Biochemist: The target is a quinate/shikimate 5-dehydrogenase/glutamyl-tRNA reductase domain-containing protein from Actinomycetota.

Target sequence: MPLKEAVIPYLDGLTETAKELNAINCVFWDGDNLIGDNTDGDGFVNALKSQLNKSLNDKTFAIIGAGGAARSVVYSLGKNSAKQIIVVNRSKQKAEAAVQLGGSNARVGSYEDVAACDIVVNSTPLGMARTPTEALLPVPVEFLSANQTVIDLVYNPIETEFLRQAKVWVQQLSLVWEC

Starting minibinder: MVAILLGPPPDPDDPPRLRLITYDGDDVTEREIPLSELKEVLREYRRRYGRDPEERARGDERAREAAAESDDPDEIKFPFAPPGGPFDRPYDPL

Computed backbone of the complex, before any changes:
């Protein structure tokens, strides 16, 4: 059981976000009460809004993966009125669970849906340095299109194989920010 | 301060444990505690270190450096400062 979940019974309470995600990434004191929170999704959304200098209500997202990072991002994108959130994951059951966190604008999709989205996010550990999957791609780059923003939540290495190949495939790829 | 869960206990009746890594200026200490003791240990740290924002900021910088070198996705960050200090906002994961 991950620490982010296992710690919850030992806290006095959770923020609404942490309750919905059933996972925490930080704790803080509210008086004598130890409260758990999850800031992963809001951190992502706030950084993206700042980098784009725009709201997200006219943007469509393809989220690759359905684990904890994906769930946090989908939840926060839904709260921030993203126009469409498409979750692509090998496990349909996990994708459906993540979609529920994103509200009415979220749905399960396939690789074929990715090219139509404005922003493509890898939320899987694929591409992480010093793992067996370092050379693997979260989505084949032929499913990407020009003028998309490609974002990889893998932060080590800074330029994953996914980001490198996305630049080669699509000459007009937008900026990617660091975590 | 960073906490890392030590794997599931071999006996399901044993309480889960964590490794608590504390950055206090230049000092790094490590304690292994049962998860049931977490709140009291964090209360002790708040009481001892909660009033020195410069020391906390240095500890934060050390913790961020250690987290950047760590590939463990289970790390949880524990702010030491009261509201208004370097830890008065949620950690920025991205």
């Amino acid at each position: 059981m991950p620490l982010k979940e296992a710690v919850i019974p030992y806290l006095d309470g959770l923020t609404e976000t942490a309750k919905e995600l059933n996972a925490i990434n930080c704790v803080f004191w509210d008086g004598d009460n130890l409260i758990g929170d999850n800031t992963d999704g809001d951190g992502f959304v706030n950084a993206l809004k700042s980098q784009l200098n725009k709201s997200l209500n006219d943007k469509t997202f393809a989220i690759i993966g359905a684990g904890g990072a994906a769930r946090s991002v989908v939840y926060s994108l839904g709260k921030n009125s993203a126009k469409q959130i498409i979750v692509v994951n090998r496990s349909k059951q996990k994708a459906e669970a993540a979609v529920q966190l994103g509200g009415s604008n979220a749905r399960v999709g396939s690789y074929e849906d990715v090219a139509a989205c404005d922003i493509v996010v890898n939320s899987t550990p694929l591409g992480m340095a010093r793992t067996p999957t370092e050379a693997l791609l979260p989505v084949p780059v032929e499913f990407l299109s020009a003028n998309q923003t490609v974002i990889d939540l893998v932060y080590n290495p800074i330029e994953t194989e996914f980001l490198r190949q996305a630049k080669v495939w699509v000459q007009q790829l937008s900026l990617v920010w660091e975590c | 301060m960073v906490a890392i869960l030590l794997g599931p206990p071999p006996d399901p009746d044993d309480p889960p444990r964590l490794r608590l890594i504390t950055y206090d200026g230049d000092d790094v200490t490590e304690r292994e505690i049962p998860l049931s003791e977490l709140k009291e240990v964090l209360r002790e740290y708040r009481r001892r270190y909660g009033r020195d924002p410069e020391e906390r900021a240095r500890g934060d910088e050390r913790a961020r450096e250690a987290a950047a070198e760590s590939d463990d996705p289970d790390e949880i960050k524990f702010p030491f400062a009261p509201p208004g200090g370097p830890f008065d906002r949620p950690y920025d994961p991205l």

Structural biologist: All structures and outcomes here are computed predictions, unverified by measurement.

Biochemist: What does P16V+L38Y+D71S+L94F do?

Structural biologist: It is predicted to be very harmful. In the starting binder, Leu94 rests against target Leu153, while Pro16, Leu38 and Asp71 only graze the target. Tyrosine may be too bulky at position 38, in the first helix near target Val7, but the variant has no reliable placement, so the cause is unclear.

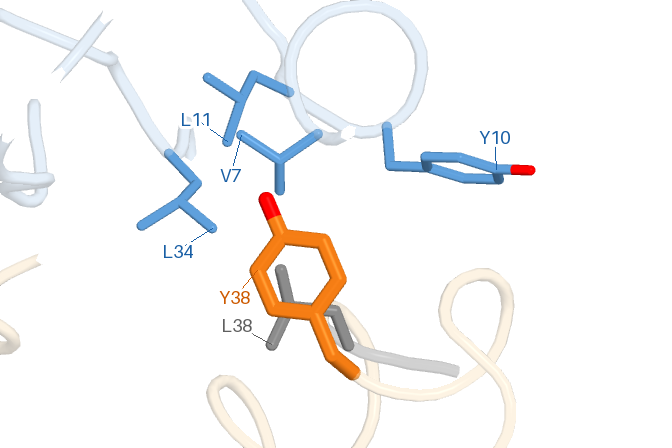
L38Y near target Val7, Tyr10 and Leu34, with the old side chain gray, the new one orange and target residues blue. The close-ups each come from a single predicted structure, whose polar contacts are dashed; the text follows the consensus of the predictions, so the two can differ.

Biochemist: And R46Q+D92T?

Structural biologist: Computed binding goes up, and this becomes the baseline. Binder Gln46 still lies against target Trp29, but gives up arginine's salt bridge to Asp32 and hydrogen bond to the Gly31 backbone. Position 92 makes no lasting contact either way. Elsewhere, binder Leu42 and Asp74 gain hydrogen bonds to target Trp29 and Leu3, respectively, while Ser36 and Lys39 lose some contacts. The benefit may be indirect, and neither substitution can be credited alone.

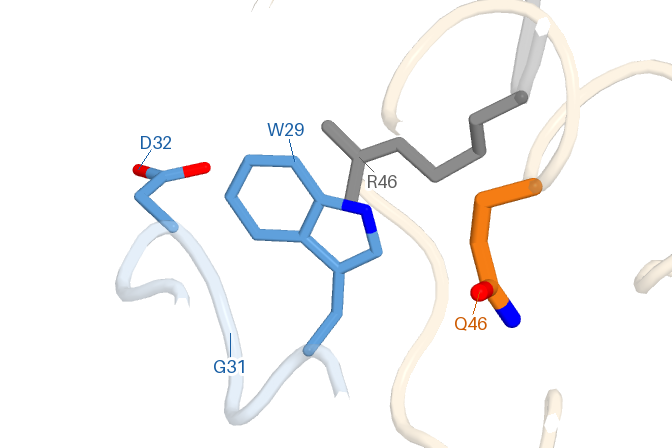
R46Q beside target Trp29, Gly31 and Asp32.

Biochemist: What about L42M+P82S?

Structural biologist: That pair is expected to hurt badly, leaving no dependable pose. Binder Leu42 sits against target Trp29 and Leu34, and Pro82 against target Phe28. Methionine is more flexible than leucine, and serine lacks proline's rigid, nonpolar ring, so either could loosen these hydrophobic contacts.

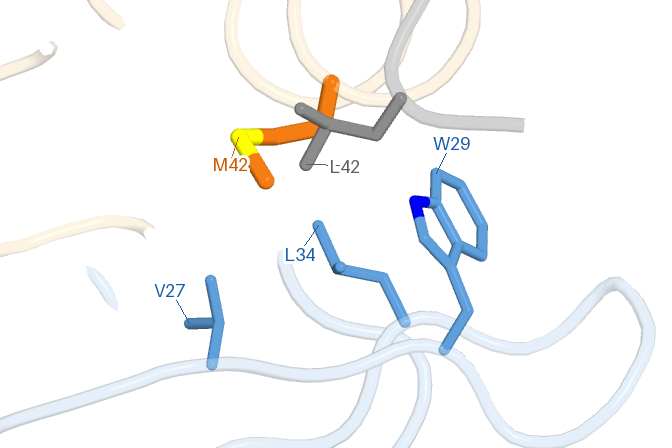
L42M with target Val27, Trp29 and Leu34.

Biochemist: How does P8F+L18F+Q46V+P83S fare?

Structural biologist: It is predicted to destabilize the complex severely. In the baseline, binder Pro8 and Leu18 meet target Leu3, Gln46 meets target Trp29, and Pro83 covers target Phe28, Asp37 and Thr39. The phenylalanines might crowd Leu3, and serine offers less packing surface, but without a credible pose these remain guesses.

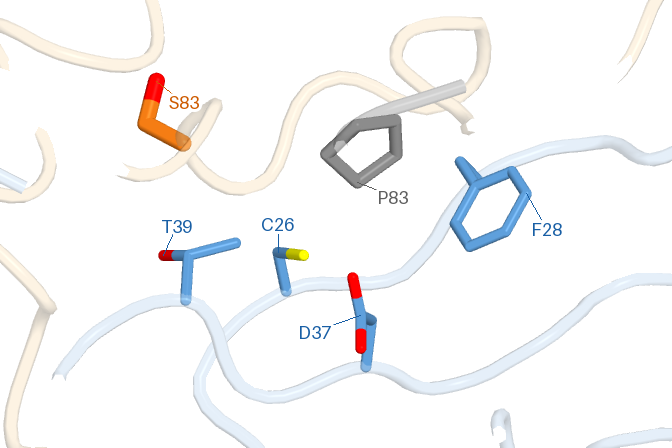
P83S laid onto the earlier design's pose, near target Phe28, Asp37 and Thr39.

Biochemist: What happens with K77Q+Y91M?

Structural biologist: Computed binding goes down. In the binder's fourth strand, Gln77 keeps the backbone pairing with target Asn25 and Val27 but loses lysine's hydrogen bond to Thr39. Binder Tyr91 has no stable partner, whereas Met91 reaches a patch including target Leu48, Leu52 and Ile151. However, the binder shifts and its Leu42 leaves target Trp29, so the new packing may come at the expense of better contacts.

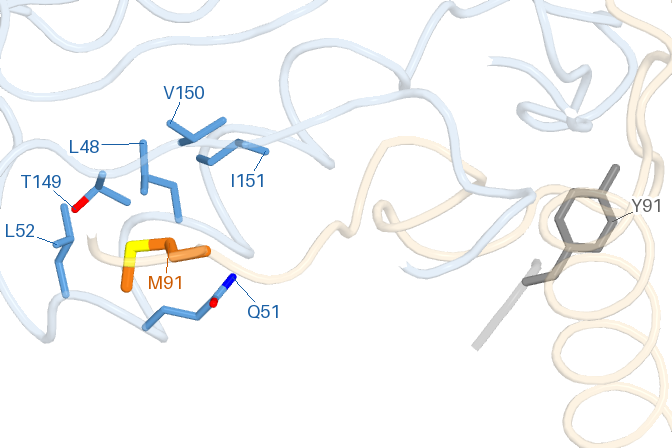
Y91M near target Leu48, Gln51, Leu52 and Ile151, with the old binder laid onto the new pose.

Biochemist: And K39N+I76L?

Structural biologist: This is predicted to diminish binding sharply, with no trustworthy placement. Binder Lys39 forms a salt bridge with target Asp12 and lies along Trp29 and Leu34; asparagine has neither its charge nor its reach. Binder Ile76 nestles among target Leu3, Lys4, Val7, Cys26 and Val27, where leucine's different branching may fit poorly.

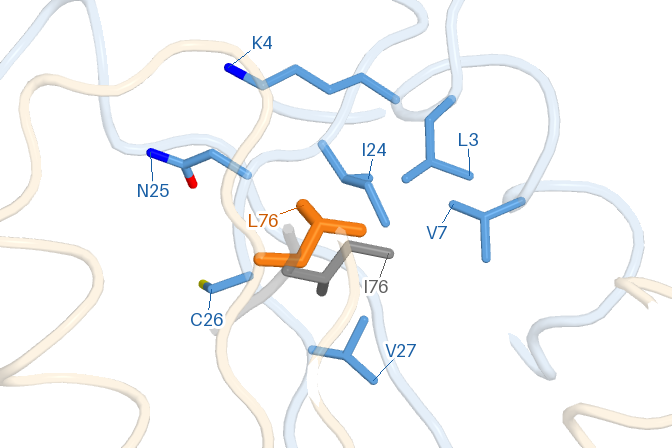
I76L among target Leu3, Lys4, Val7, Cys26 and Val27.

Biochemist: What of Q46L+P73S+I76L+P79Q?

Structural biologist: Computed binding drops steeply, and the pose is again unresolved. Besides Ile76, this alters binder Gln46 on target Trp29, Pro73, whose backbone bonds to target Lys4, and the loosely engaged Pro79. I76L is shared with the previous variant, which makes it a suspect, though it is not isolated.

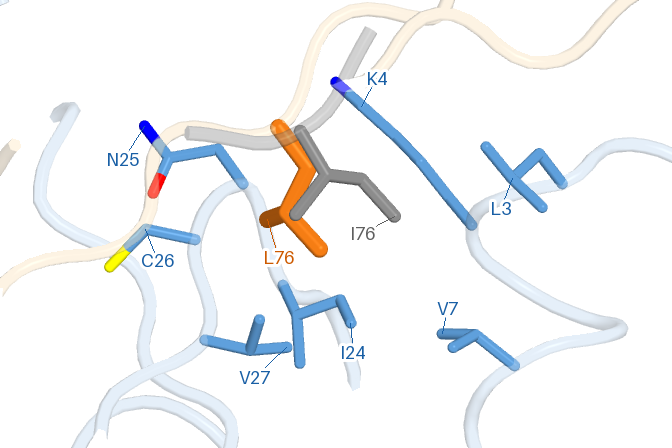
I76L laid onto the earlier design's pose, near target Leu3, Val7 and Cys26.

Biochemist: How about K77S+F78L+P82N+P83D?

Structural biologist: It is expected to hurt greatly. The binder shifts, and Ser77 loses the backbone pairing with target Asn25 and Val27. Where binder Phe78 spans target Val27, Phe28 and Trp29, the smaller leucine reaches only Val27. The polar replacements for Pro82 and Pro83 both let go of target Phe28, suggesting that this aromatic surface prefers nonpolar partners.

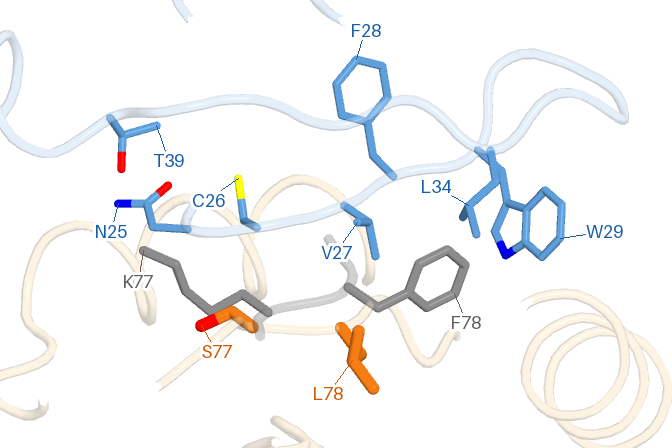
K77S+F78L along target Asn25 through Trp29.

Biochemist: What does L6I+P8L+F78Y+L94A give?

Structural biologist: The combination is predicted to be harmful. Binder Tyr78 adds a hydrogen bond to target Trp29 but loses Phe28, and Leu8 lacks proline's contact with target Leu3. Positions 6 and 94 contribute little before or after. The pose also moves, separating binder Leu38 from target Leu34, so the added bond apparently cannot offset the losses.

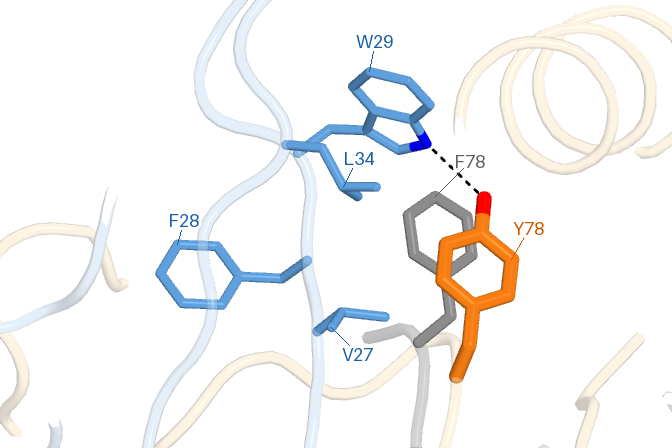
F78Y beside target Val27, Phe28, Trp29 and Leu34.

Biochemist: And P79N+Y91W?

Structural biologist: This pair is predicted to boost binding and joins R46Q+D92T in the baseline. Binder Asn79 forms a backbone hydrogen bond with target Val27, plausibly because it has the amide hydrogen that proline lacks. In the fifth strand, Trp91 replaces an idle tyrosine, lying against target Gly13, Thr15, Asn33 and Ile35 and hydrogen bonding to Asp30. An indole suits such a mixed surface, offering both a broad face and a donor. As the pose adjusts, binder Arg89 gains a salt bridge to target Asp37, and Thr92 pairs with the backbone of target Leu14. Either substitution could drive the gain.

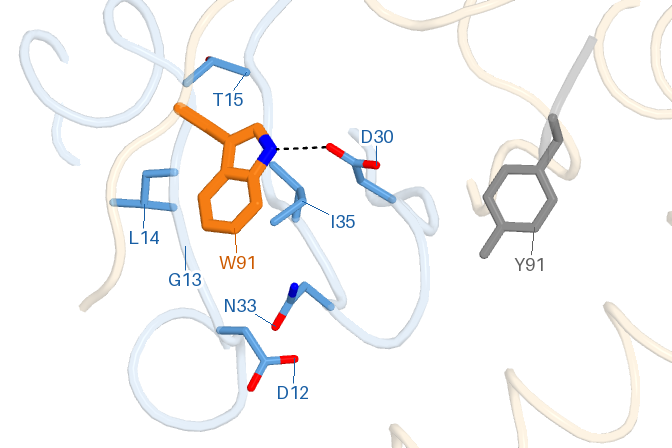
Y91W near target Gly13, Thr15, Asp30 and Ile35, with the old binder laid onto the new pose.

Biochemist: What comes of K77P+F78M+P90F+W91F?

Structural biologist: Computed binding falls a long way, and the binder adopts a different pose. Its Pro77 loses the strand pairing, as might be expected without a backbone donor, and Met78 only brushes the target. Phe90 loses proline's backbone bond to target Glu16, while Phe91 retains none of tryptophan's contacts.

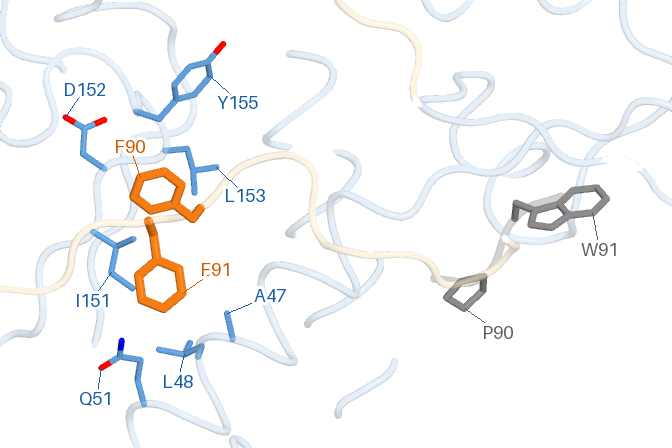
P90F+W91F with target Leu48, Gln51, Leu153 and Tyr155, the old binder laid onto the new pose.

Biochemist: How does L6K+L94I do?

Structural biologist: It is predicted to diminish binding. Binder Leu94 now sits against target Ile8, Leu11, Asp12 and Leu14, and isoleucine preserves that while adding Gly13. Position 6 stays peripheral, so the local contacts don't explain the decline. A charge in the first strand might disturb the binder's own packing; its Leu38 and Pro82 do lose their target contacts.

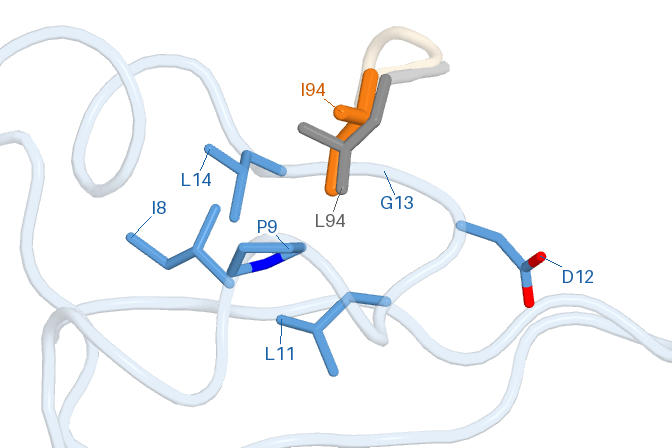
L94I beside target Ile8, Leu11, Asp12 and Leu14.

Biochemist: And L42S+P90G?

Structural biologist: This is predicted to destabilize the complex greatly. Binder Ser42 still touches target Trp29 but no longer Leu34, and Gly90 loses the backbone bond to target Glu16. The binder shifts, and its Ile76 loses some packing too. Reduced hydrophobic bulk and a floppier loop could both contribute.

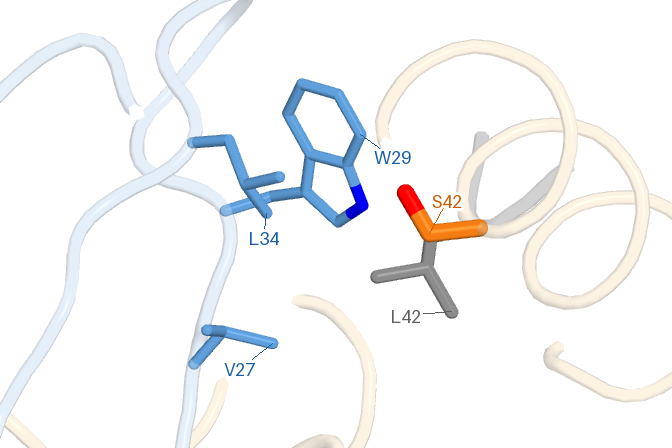
L42S facing target Val27, Trp29 and Leu34.

Biochemist: What about P8Y+K77Y?

Structural biologist: It is predicted to be very harmful. Binder Tyr77 keeps the backbone pairing but loses the packing against target Cys26, and Tyr8 loses a faint contact with target Leu3. Binder Pro82 also leaves target Phe28. These modest changes only partly explain so large a drop.

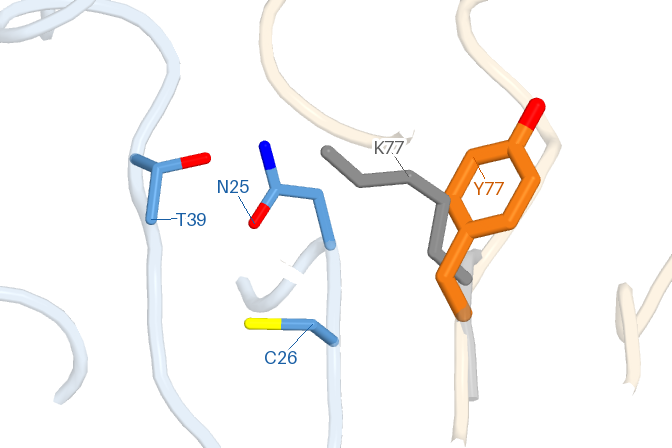
K77Y near target Asn25, Cys26 and Thr39.

Biochemist: What does R51D+E69A+K77R+F87D do?

Structural biologist: It is expected to help, and becomes the baseline. Binder Arg77 retains the pairing and the contact with target Cys26, and adds hydrogen bonds to Thr39 and the Cys179 backbone, plausibly through its longer reach and extra donors. Binder Arg43 also gains a bond to the backbone of target Gly31. Positions 51, 69 and 87 have no persistent target contacts, making K77R the likeliest contributor, though that is unproven.

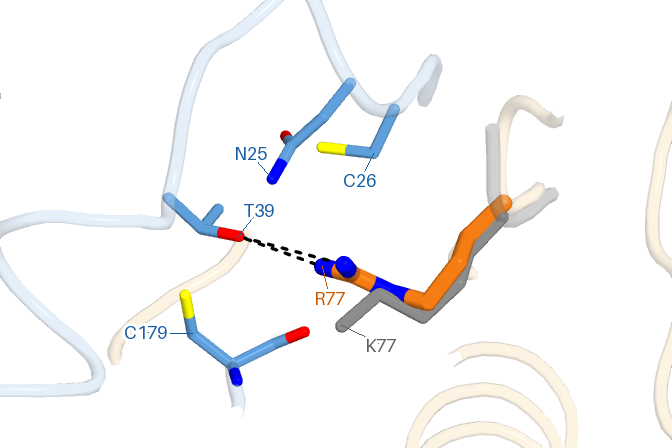
K77R near target Asn25, Cys26, Thr39 and Cys179.

Biochemist: Which design is best overall?

Structural biologist: The one carrying R46Q+R51D+E69A+K77R+P79N+F87D+Y91W+D92T. Its predicted binding is far better than the starting design's, and its interface is modelled with confidence.

Final sequence: MVAILLGPPPDPDDPPRLRLITYDGDDVTEREIPLSELKEVLREYQRRYGDDPEERARGDERAREAAAASDDPDEIRFNFAPPGGPDDRPWTPL

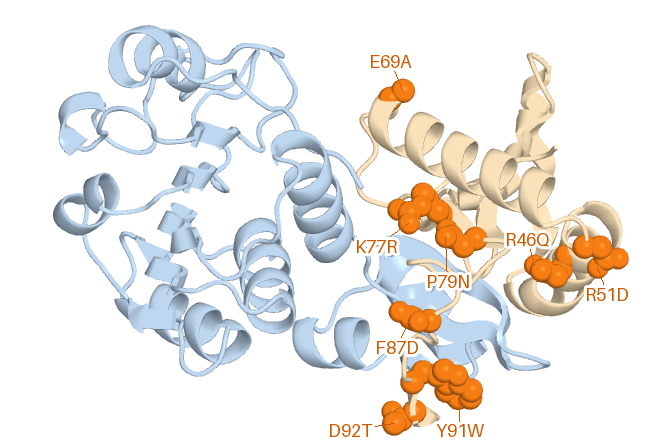
The final complex, with the target pale blue, the binder pale orange and side chains that differ from the start as orange spheres.

Biochemist: So what does this target want from a binder?

Structural biologist: The predictions favor backbone pairing supported by well-fitted side chains. Binder positions 77 and 79 pair with the target's Asn25 to Val27 stretch, preferably with isoleucine at 76, a long, positive side chain at 77, phenylalanine at 78 and a backbone donor at 79. The binder's tail pairs with target Asp12, Leu14 and Glu16, with proline at 90, tryptophan at 91 and leucine at 94, while its Arg89 meets target Asp37 and Asp42.

They also favor covering target Trp29 and Leu34 with binder Leu42 and Lys39, the latter bridging to target Asp12, and keeping binder Pro82 and Pro83 on target Phe28. They disfavor proline, serine, glutamine or tyrosine at 77, small polar residues at the hydrophobic contacts, and new contacts that displace established ones. Since every variant combines substitutions, each single-position preference remains an inference.